Design review of a minibinder against a DUF3768 domain-containing protein

The target was a DUF3768 domain-containing protein from Alphaproteobacteria.

Target sequence: MDASSHEQSTLIRDMNDAFRRTFAGGLVMTTQGVRDLPNDRQRQLLQALRSFNEFSEDNDPYGEHDFGAVTVGDDRFFWKIDYYDTDLAGHSPDATDPAVTRRVMTLMRADEY

Starting binder sequence: MVRIPITRIRYDEDDDIYFVDLYLYYVDDDGDDVKDLIESHLVPKDEIAEVVKINLKKAKKLLSQ

Predicted starting complex, target first:
Amino acid sequence: MDASSHEQSTLIRDMNDAFRRTFAGGLVMTTQGVRDLPNDRQRQLLQALRSFNEFSEDNDPYGEHDFGAVTVGDDRFFWKIDYYDTDLAGHSPDATDPAVTRRVMTLMRADEY
Amino acid sequence: MVRIPITRIRYDEDDDIYFVDLYLYYVDDDGDDVKDLIESHLVPKDEIAEVVKINLKKAKKLLSQ
């Protein structure tokens, strides 16, 4: 029975959505290419990130809401949430457990990926 | 050459978020000031102290020679 697996994906999705919308509970990083944008572009990008809802089976097959692409003007950006152990040394042993997980969201230009 | 870590904090009132940036500052062989951005974090107010500590640890690691 995959009910436990589906429940884990829903927990991860809810944590990822809350993190993406609030920037709280993990580390949010931007790359040089994002940091160098004019301030109004950075604001537009952050608004697009917080309101992102374009998940599909093609780009989000496990329903975790851990990756997406946004377009601001003619520029394309990716965002991605990774699950590290608390030392940031490797993968988290259990992404559903905040006590052993450090979430890191990286916001980058598409050509930096 | 002496490399100086600089933490810069900037508030963005439109998004109610802080940028916490880590730079390394130095003067290069041509005498020009260089400020290399190492890492940029977007940080809610309540998490600024934690992120600054992370930046300090990273700076110490980079400067341990």
């Amino acid at each position: 029975m995959d009910a436990s697996s589906h429940e884990q994906s829903t927990l991860i999705r809810d944590m990822n959505d809350a993190f993406r919308r609030t920037f709280a509970g993990g580390l949010v990083m931007t790359t040089q290419g994002v940091r160098d944008l004019p301030n109004d572009r950075q604001r537009q990008l952050l608004q697009a990130l917080r309101s992102f809802n374009e998940f599909s089976e093609d780009n989000d097959p496990y329903g975790e809401h851990d990756f997406g692409a946004v377009t601001v003007g003619d520029d394309r950006f990716f965002w991605k949430i990774d699950y590290y152990d608390t030392d940031l040394a490797g993968h988290s042993p259990d992404a559903t457990d905040p006590a052993v997980t450090r979430r890191v969201m990286t916001l980058m230009r598409a050509d930096e990926y | 050459m002496v490399r100086i870590p600089i933490t810069r904090i900037r508030y963005d009132e439109d998004d109610d978020i802080y940028f916490v940036d880590l730079y390394l500052y130095y003067v290069d062989d041509d005498g020009d000031d260089v400020k290399d951005l190492i890492e940029s974090h977007l940080v809610p107010k309540d998490e600024i102290a934690e992120v600054v500590k992370i930046n300090l640890k990273k700076a110490k690691k980079l400067l341990s020679q």

All structures and binding effects described here were computed, not measured.

Mutant 1. The Ile54Met variant showed lower predicted binding than the starting design, which remained the reference. Neither had a dependable placement on the target, so no contacts could explain the effect of this edit in the binder's helix.

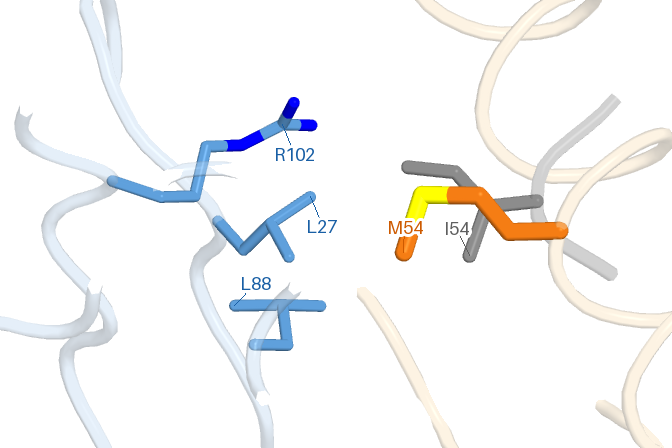
Ile54Met, with the old side chain in gray, the new one in orange, and target Leu27, Leu88 and Arg102 in blue. These views use one predicted model apiece and draw its polar contacts as dashes; the description keeps to bonds found in a majority of the models.

Mutant 2. Under Lys57Glu, predicted affinity stayed about the same. Reversing this charge on the helix left the binding geometry unresolved, and the edit was dropped.

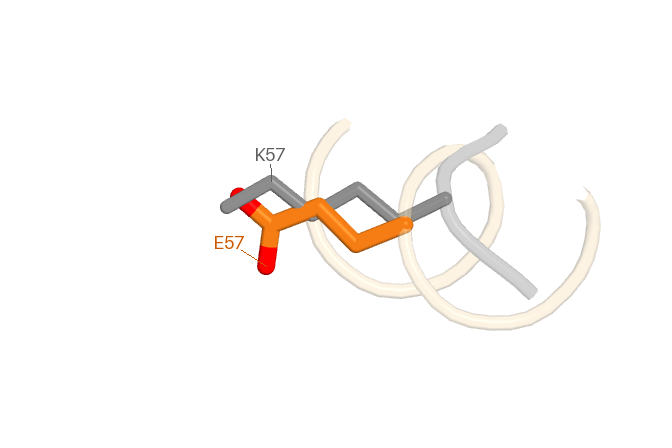
Lys57Glu, with no target residue near enough to be drawn.

Mutant 3. In the Phe19Trp variant, modelled recognition of the target improved, and it became the reference. The binder now had a defined position, with Trp19 on its second strand resting against target Thr30, Arg35 and Gln42. The larger indole probably covered this patch more fully than a phenyl ring could.

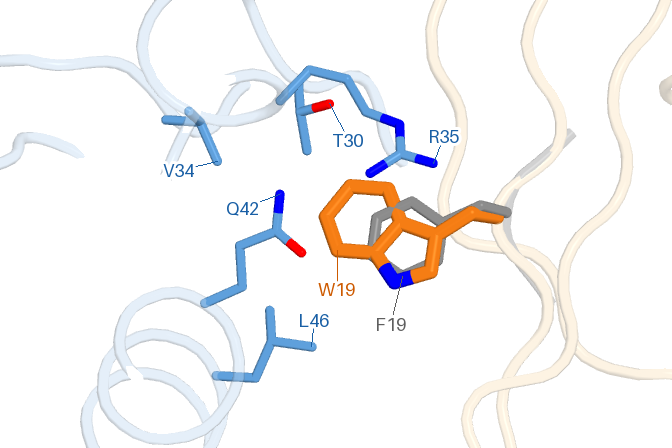
Phe19Trp beside target Thr30, Val34, Arg35, Gln42 and Leu46.

Mutant 4. Taken on its own, Glu47Phe was predicted to disfavor binding strongly. In the reference, Glu47 on the binder's helix hydrogen-bonded to the backbone of target Gly25. A phenyl ring cannot make that bond, which may be why the mutant had no reliable placement.

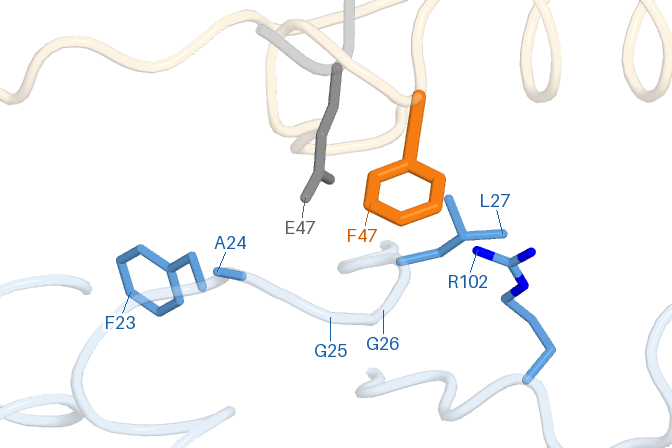
Glu47Phe near target Phe23, Ala24, Gly25 and Gly26.

Mutant 5. The variant with Leu37Pro and Ser40Ala showed greatly reduced computed binding. On the binder's third strand, Leu37 had lain against target Gln32 and Arg35, while Ser40 had hydrogen-bonded to target Thr30 through both backbone and side chain. Proline may have distorted the strand, and alanine lacked the hydroxyl; either could explain why the geometry became uncertain.

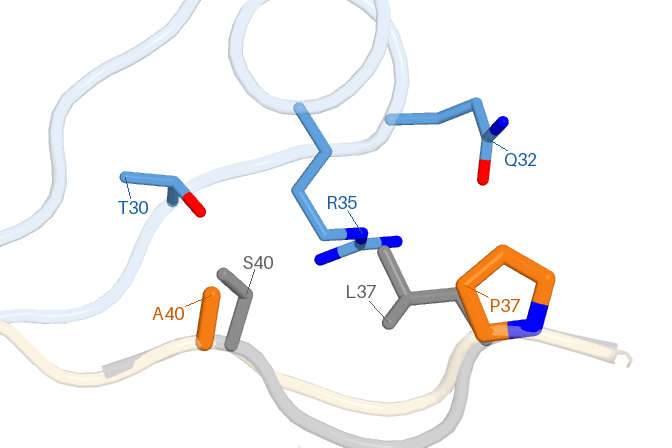
Leu37Pro and Ser40Ala with target Thr30, Gln32 and Arg35.

Mutant 6. Under Arg10Phe, Trp19Phe and His41Arg, predicted affinity fell, and no clear binding mode remained. Binder Arg10 had hydrogen-bonded to target Gln42 while sitting near the like-charged Arg35, and binder His41 had covered target Leu27, Val28 and Met29. Undoing the helpful tryptophan probably contributed, though the other edits could have shared the blame.

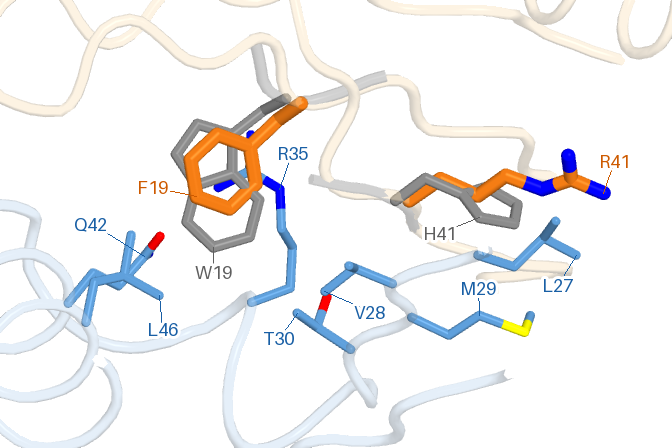
Trp19Phe and His41Arg with target Leu27 through Thr30, Arg35 and Gln42.

Mutant 7. In the Asp21Pro variant, modelled recognition was far poorer than in the reference. Binder Asp21 had formed a salt bridge with target Arg35. Proline removed the charge and probably disturbed the second strand close to binder Trp19, and the mutant could not be placed with confidence.

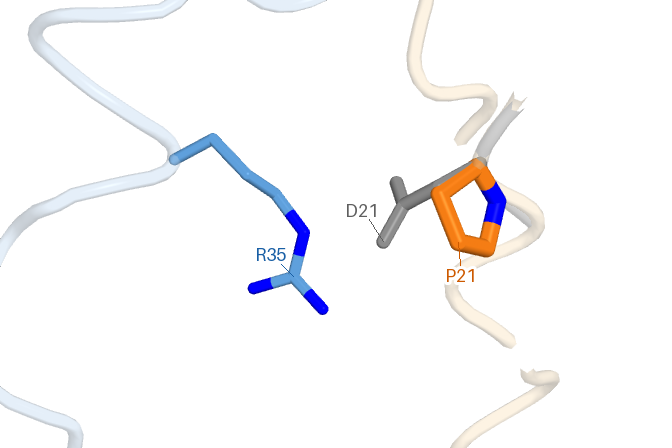
Asp21Pro laid onto the reference pose, beside target Arg35.

Mutant 8. By itself, Val51Met appeared strongly unfavorable to binding in the predictions. Val51 on the binder's helix had only grazed target Leu27, and the mutant gave no trustworthy complex. So faint a contact did not explain so large a loss.

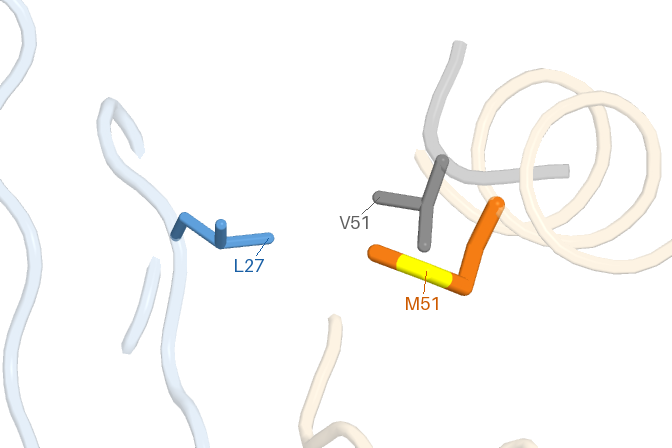
Val51Met next to target Leu27.

Mutant 9. The variant with Asp14Pro, His41Arg and Glu50Asp showed reduced predicted binding and an uncertain placement. Binder Asp14 had made a salt bridge from a loop to target Arg43, whereas binder Glu50 had scarcely reached target Arg102. Arginine at binder position 41 may have suited the nonpolar target stretch from Leu27 to Met29 poorly, but it was never tested alone.

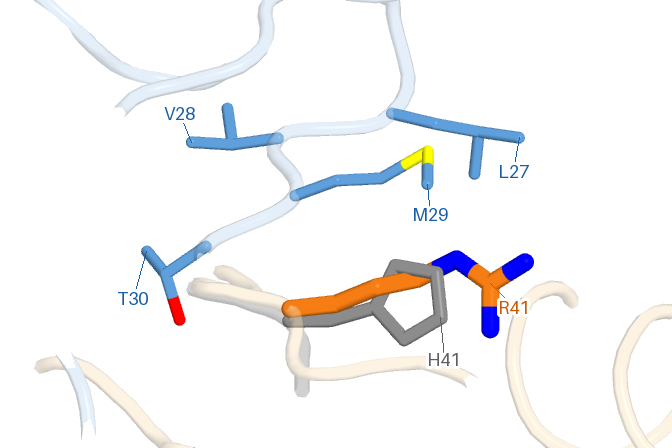
His41Arg with target Leu27, Val28, Met29 and Thr30.

Mutant 10. Under Glu39Ala, Leu42Lys and Glu47Ser, computed affinity dropped sharply, leaving no well-defined complex. Binder Leu42 had paired its backbone with target Val28 and set its side chain among target Phe23, Val28, Thr30 and Leu46, a largely nonpolar site likely to resist a charge. The other edits shortened binder Glu39, which had touched target Met29, and binder Glu47, the partner of target Gly25.

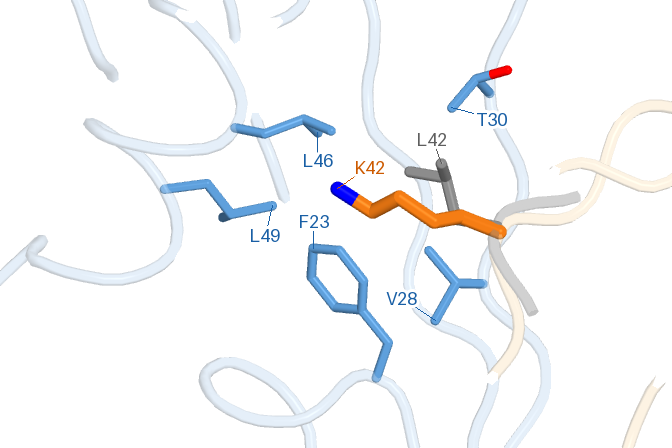
Leu42Lys laid onto the reference pose, among target Phe23, Val28, Thr30, Leu46 and Leu49.

Mutant 11. With Asp12Lys and Leu42Trp, predicted recognition was poorer than in the reference, and the binder's position was unclear. Binder Asp12 had only brushed target Leu46. Tryptophan may have been too bulky for the site that held binder Leu42, or lysine may have been repelled by the target's arginine-rich surface.

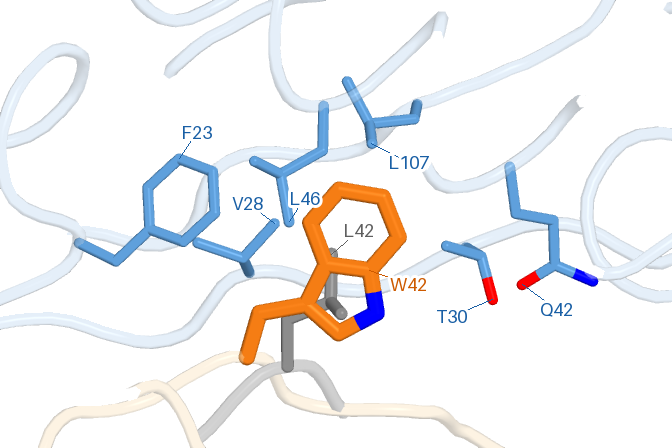
Leu42Trp among target Phe23, Val28, Thr30 and Leu46.

Mutant 12. Taken together, Leu42Lys and Glu47Pro were predicted to disfavor binding heavily. Lysine again put a charge where leucine had made nonpolar contacts, while proline gave up the hydrogen bond to target Gly25. No dependable placement emerged, and the two effects could not be separated.

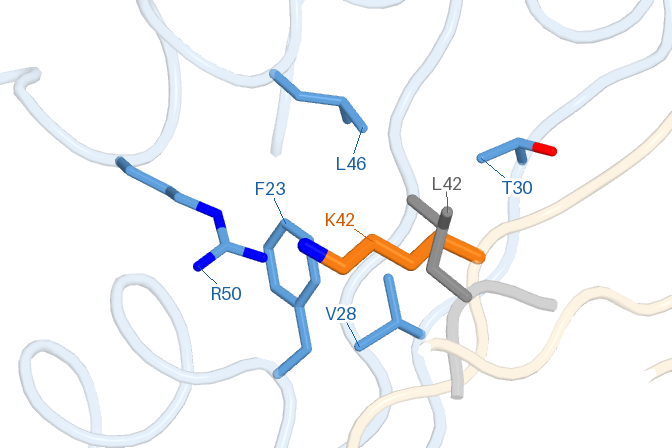
Leu42Lys overlaid on the reference pose, with target Phe23, Val28, Thr30, Leu46 and Arg50.

Mutant 13. The variant with Arg8Trp and Asp15Glu showed greatly improved predicted binding and became the reference. In a binder loop, Asp15 had touched target Leu46 and made a backbone hydrogen bond to target Arg50. Glu15 kept both and, presumably through its longer reach, added a hydrogen bond to target Gln47 and a salt bridge with Arg50. Binder Leu42 meanwhile lost contact with target Phe23. Neither residue at binder position 8 touched the target consistently, though an indirect contribution remained possible.

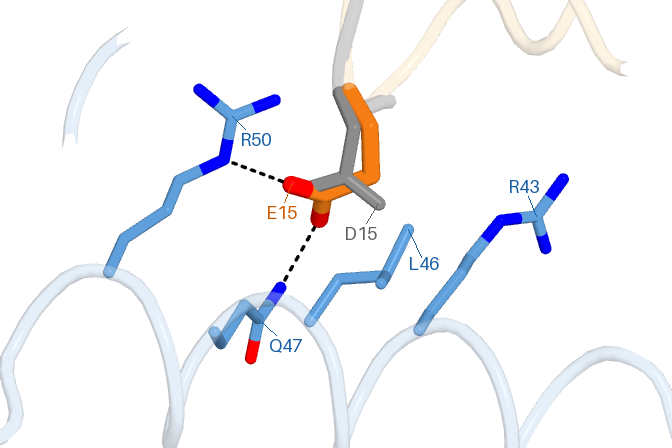
Asp15Glu with target Arg43, Leu46, Gln47 and Arg50.

Mutant 14. Under Ile17Val, modelled affinity moved downward. Ile17 on the binder's second strand had leaned on target Phe23; valine made no lasting contact, and the binder sat differently. The extra carbon of isoleucine may have been needed to reach the ring.

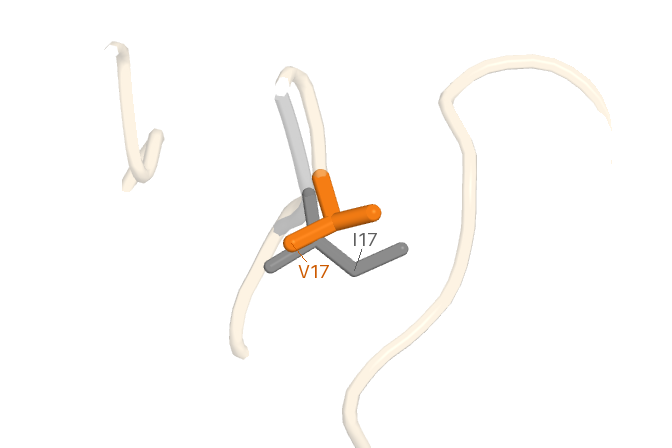
Ile17Val with the old binder laid onto the new pose and no target residue close enough to be drawn.

Mutant 15. With Asp21Gln and Leu42Met, predicted recognition roughly equalled that of the reference, and neither edit was kept. The binder adopted a different pose, in which Gln21 hydrogen-bonded to target Arg35 in place of the salt bridge. Binder Met42 held none of leucine's contacts with target Val28, Thr30 and Leu46. The contacts did not explain why these losses cost so little.

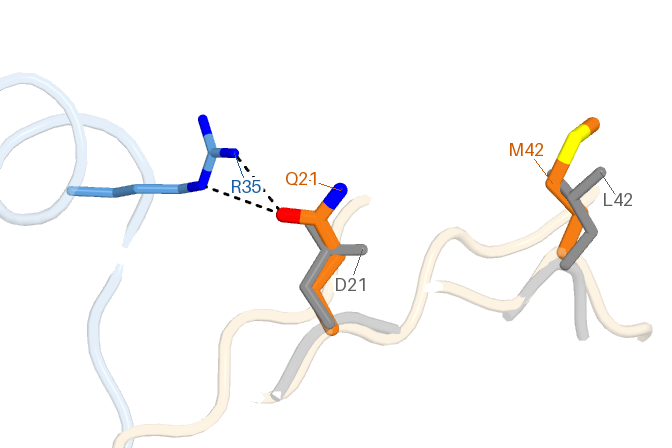
Asp21Gln and Leu42Met with target Arg35, the old binder laid onto the new pose.

Mutant 16. As a pair, Ser40Tyr and Pro44Phe were computed to weaken binding severely, with no reliable placement. Binder Ser40 had sat where the backbone paired with target Thr30, and binder Pro44 had rested on target Phe23 and Ala24. Tyrosine may have crowded the paired strands, and replacing proline may have loosened its loop.

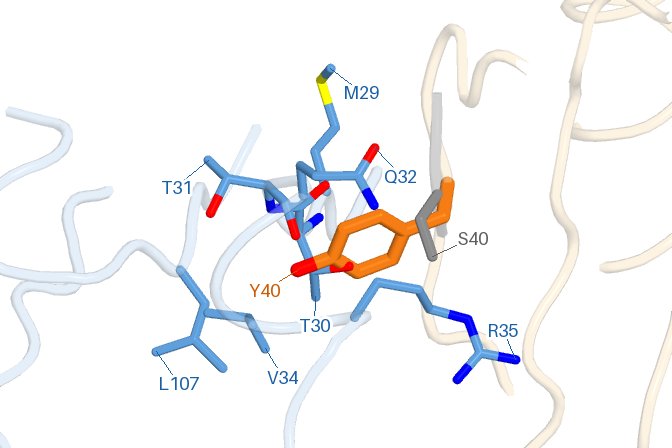
Ser40Tyr laid onto the reference pose, near target Met29, Thr30, Gln32 and Arg35.

Mutant 17. The variant with Arg10Glu, Asp12Leu and Ile54Leu showed much stronger predicted binding and became the reference. Binder Glu10 replaced a like-charge encounter with target Arg35 by a salt bridge, giving up a hydrogen bond to target Gln42. Binder Leu12 traded the salt bridge that Asp12 had by then formed with target Arg43 for glancing contact with Gln42 and Leu46. Binder Leu54 kept contact with target Leu27 and also reached Leu88. Elsewhere, binder Trp19 gained a hydrogen bond to target Gln42, and binder Glu39 left target Met29. The charge reversal was a plausible source of the gain, but no mutant isolated it.

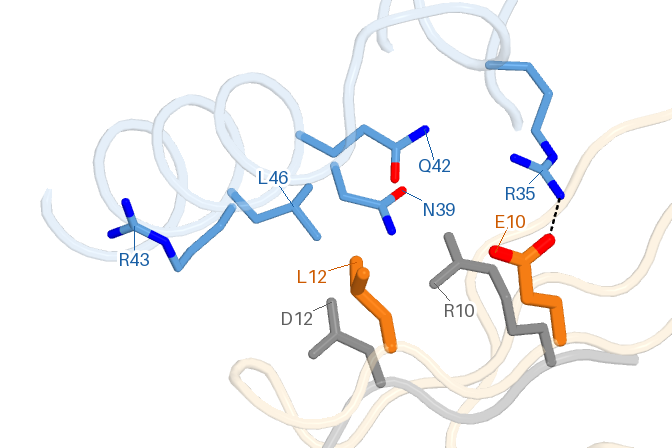
Arg10Glu and Asp12Leu with target Arg35, Asn39, Gln42, Arg43 and Leu46.

Mutant 17 was the best design overall, with a confidently modelled interface and predicted binding far above that of the start. It carried Arg8Trp, Arg10Glu, Asp12Leu, Asp15Glu, Phe19Trp and Ile54Leu.

Final binder sequence: MVRIPITWIEYLEDEDIYWVDLYLYYVDDDGDDVKDLIESHLVPKDEIAEVVKLNLKKAKKLLSQ

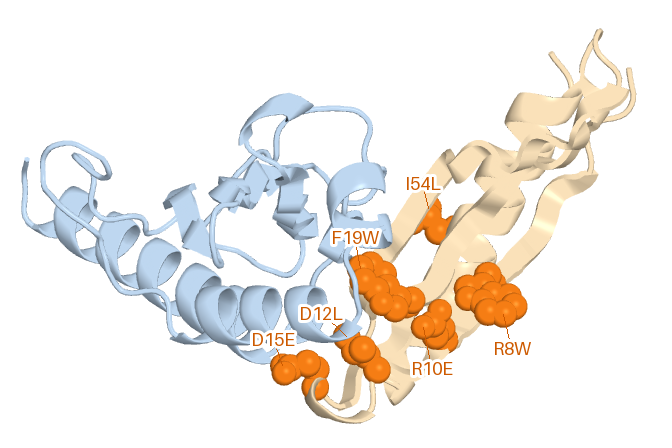
The final complex, with the target in pale blue, the binder in pale orange and side chains that differ from the start as orange spheres.

The predictions favored a binder whose third strand paired with target Val28 and Thr30, using a small hydroxyl side chain at position 40 and leucine at 42, with histidine at 41 and leucine at 37 packing alongside. Around this pairing they favored tryptophan at 19 against target Thr30, Arg35 and Gln42, and isoleucine at 17 against target Phe23. Binder Pro44 and Leu54 extended the nonpolar contact.

They also favored acidic side chains facing the target's arginines: binder Glu10 and Asp21 at Arg35, binder Glu15 at Arg50, and binder Glu50 at Arg102. Binder Glu47 supplied an acceptor for the backbone of target Gly25.

The single edits predicted to be worth avoiding were proline at binder position 21, phenylalanine at 47, valine at 17 and methionine at 51 or, in the starting design, at 54. Proline at 37, alanine or tyrosine at 40, arginine at 41, and lysine or tryptophan at 42 also appeared in weaker designs, but only alongside other edits, so the case against each was less certain.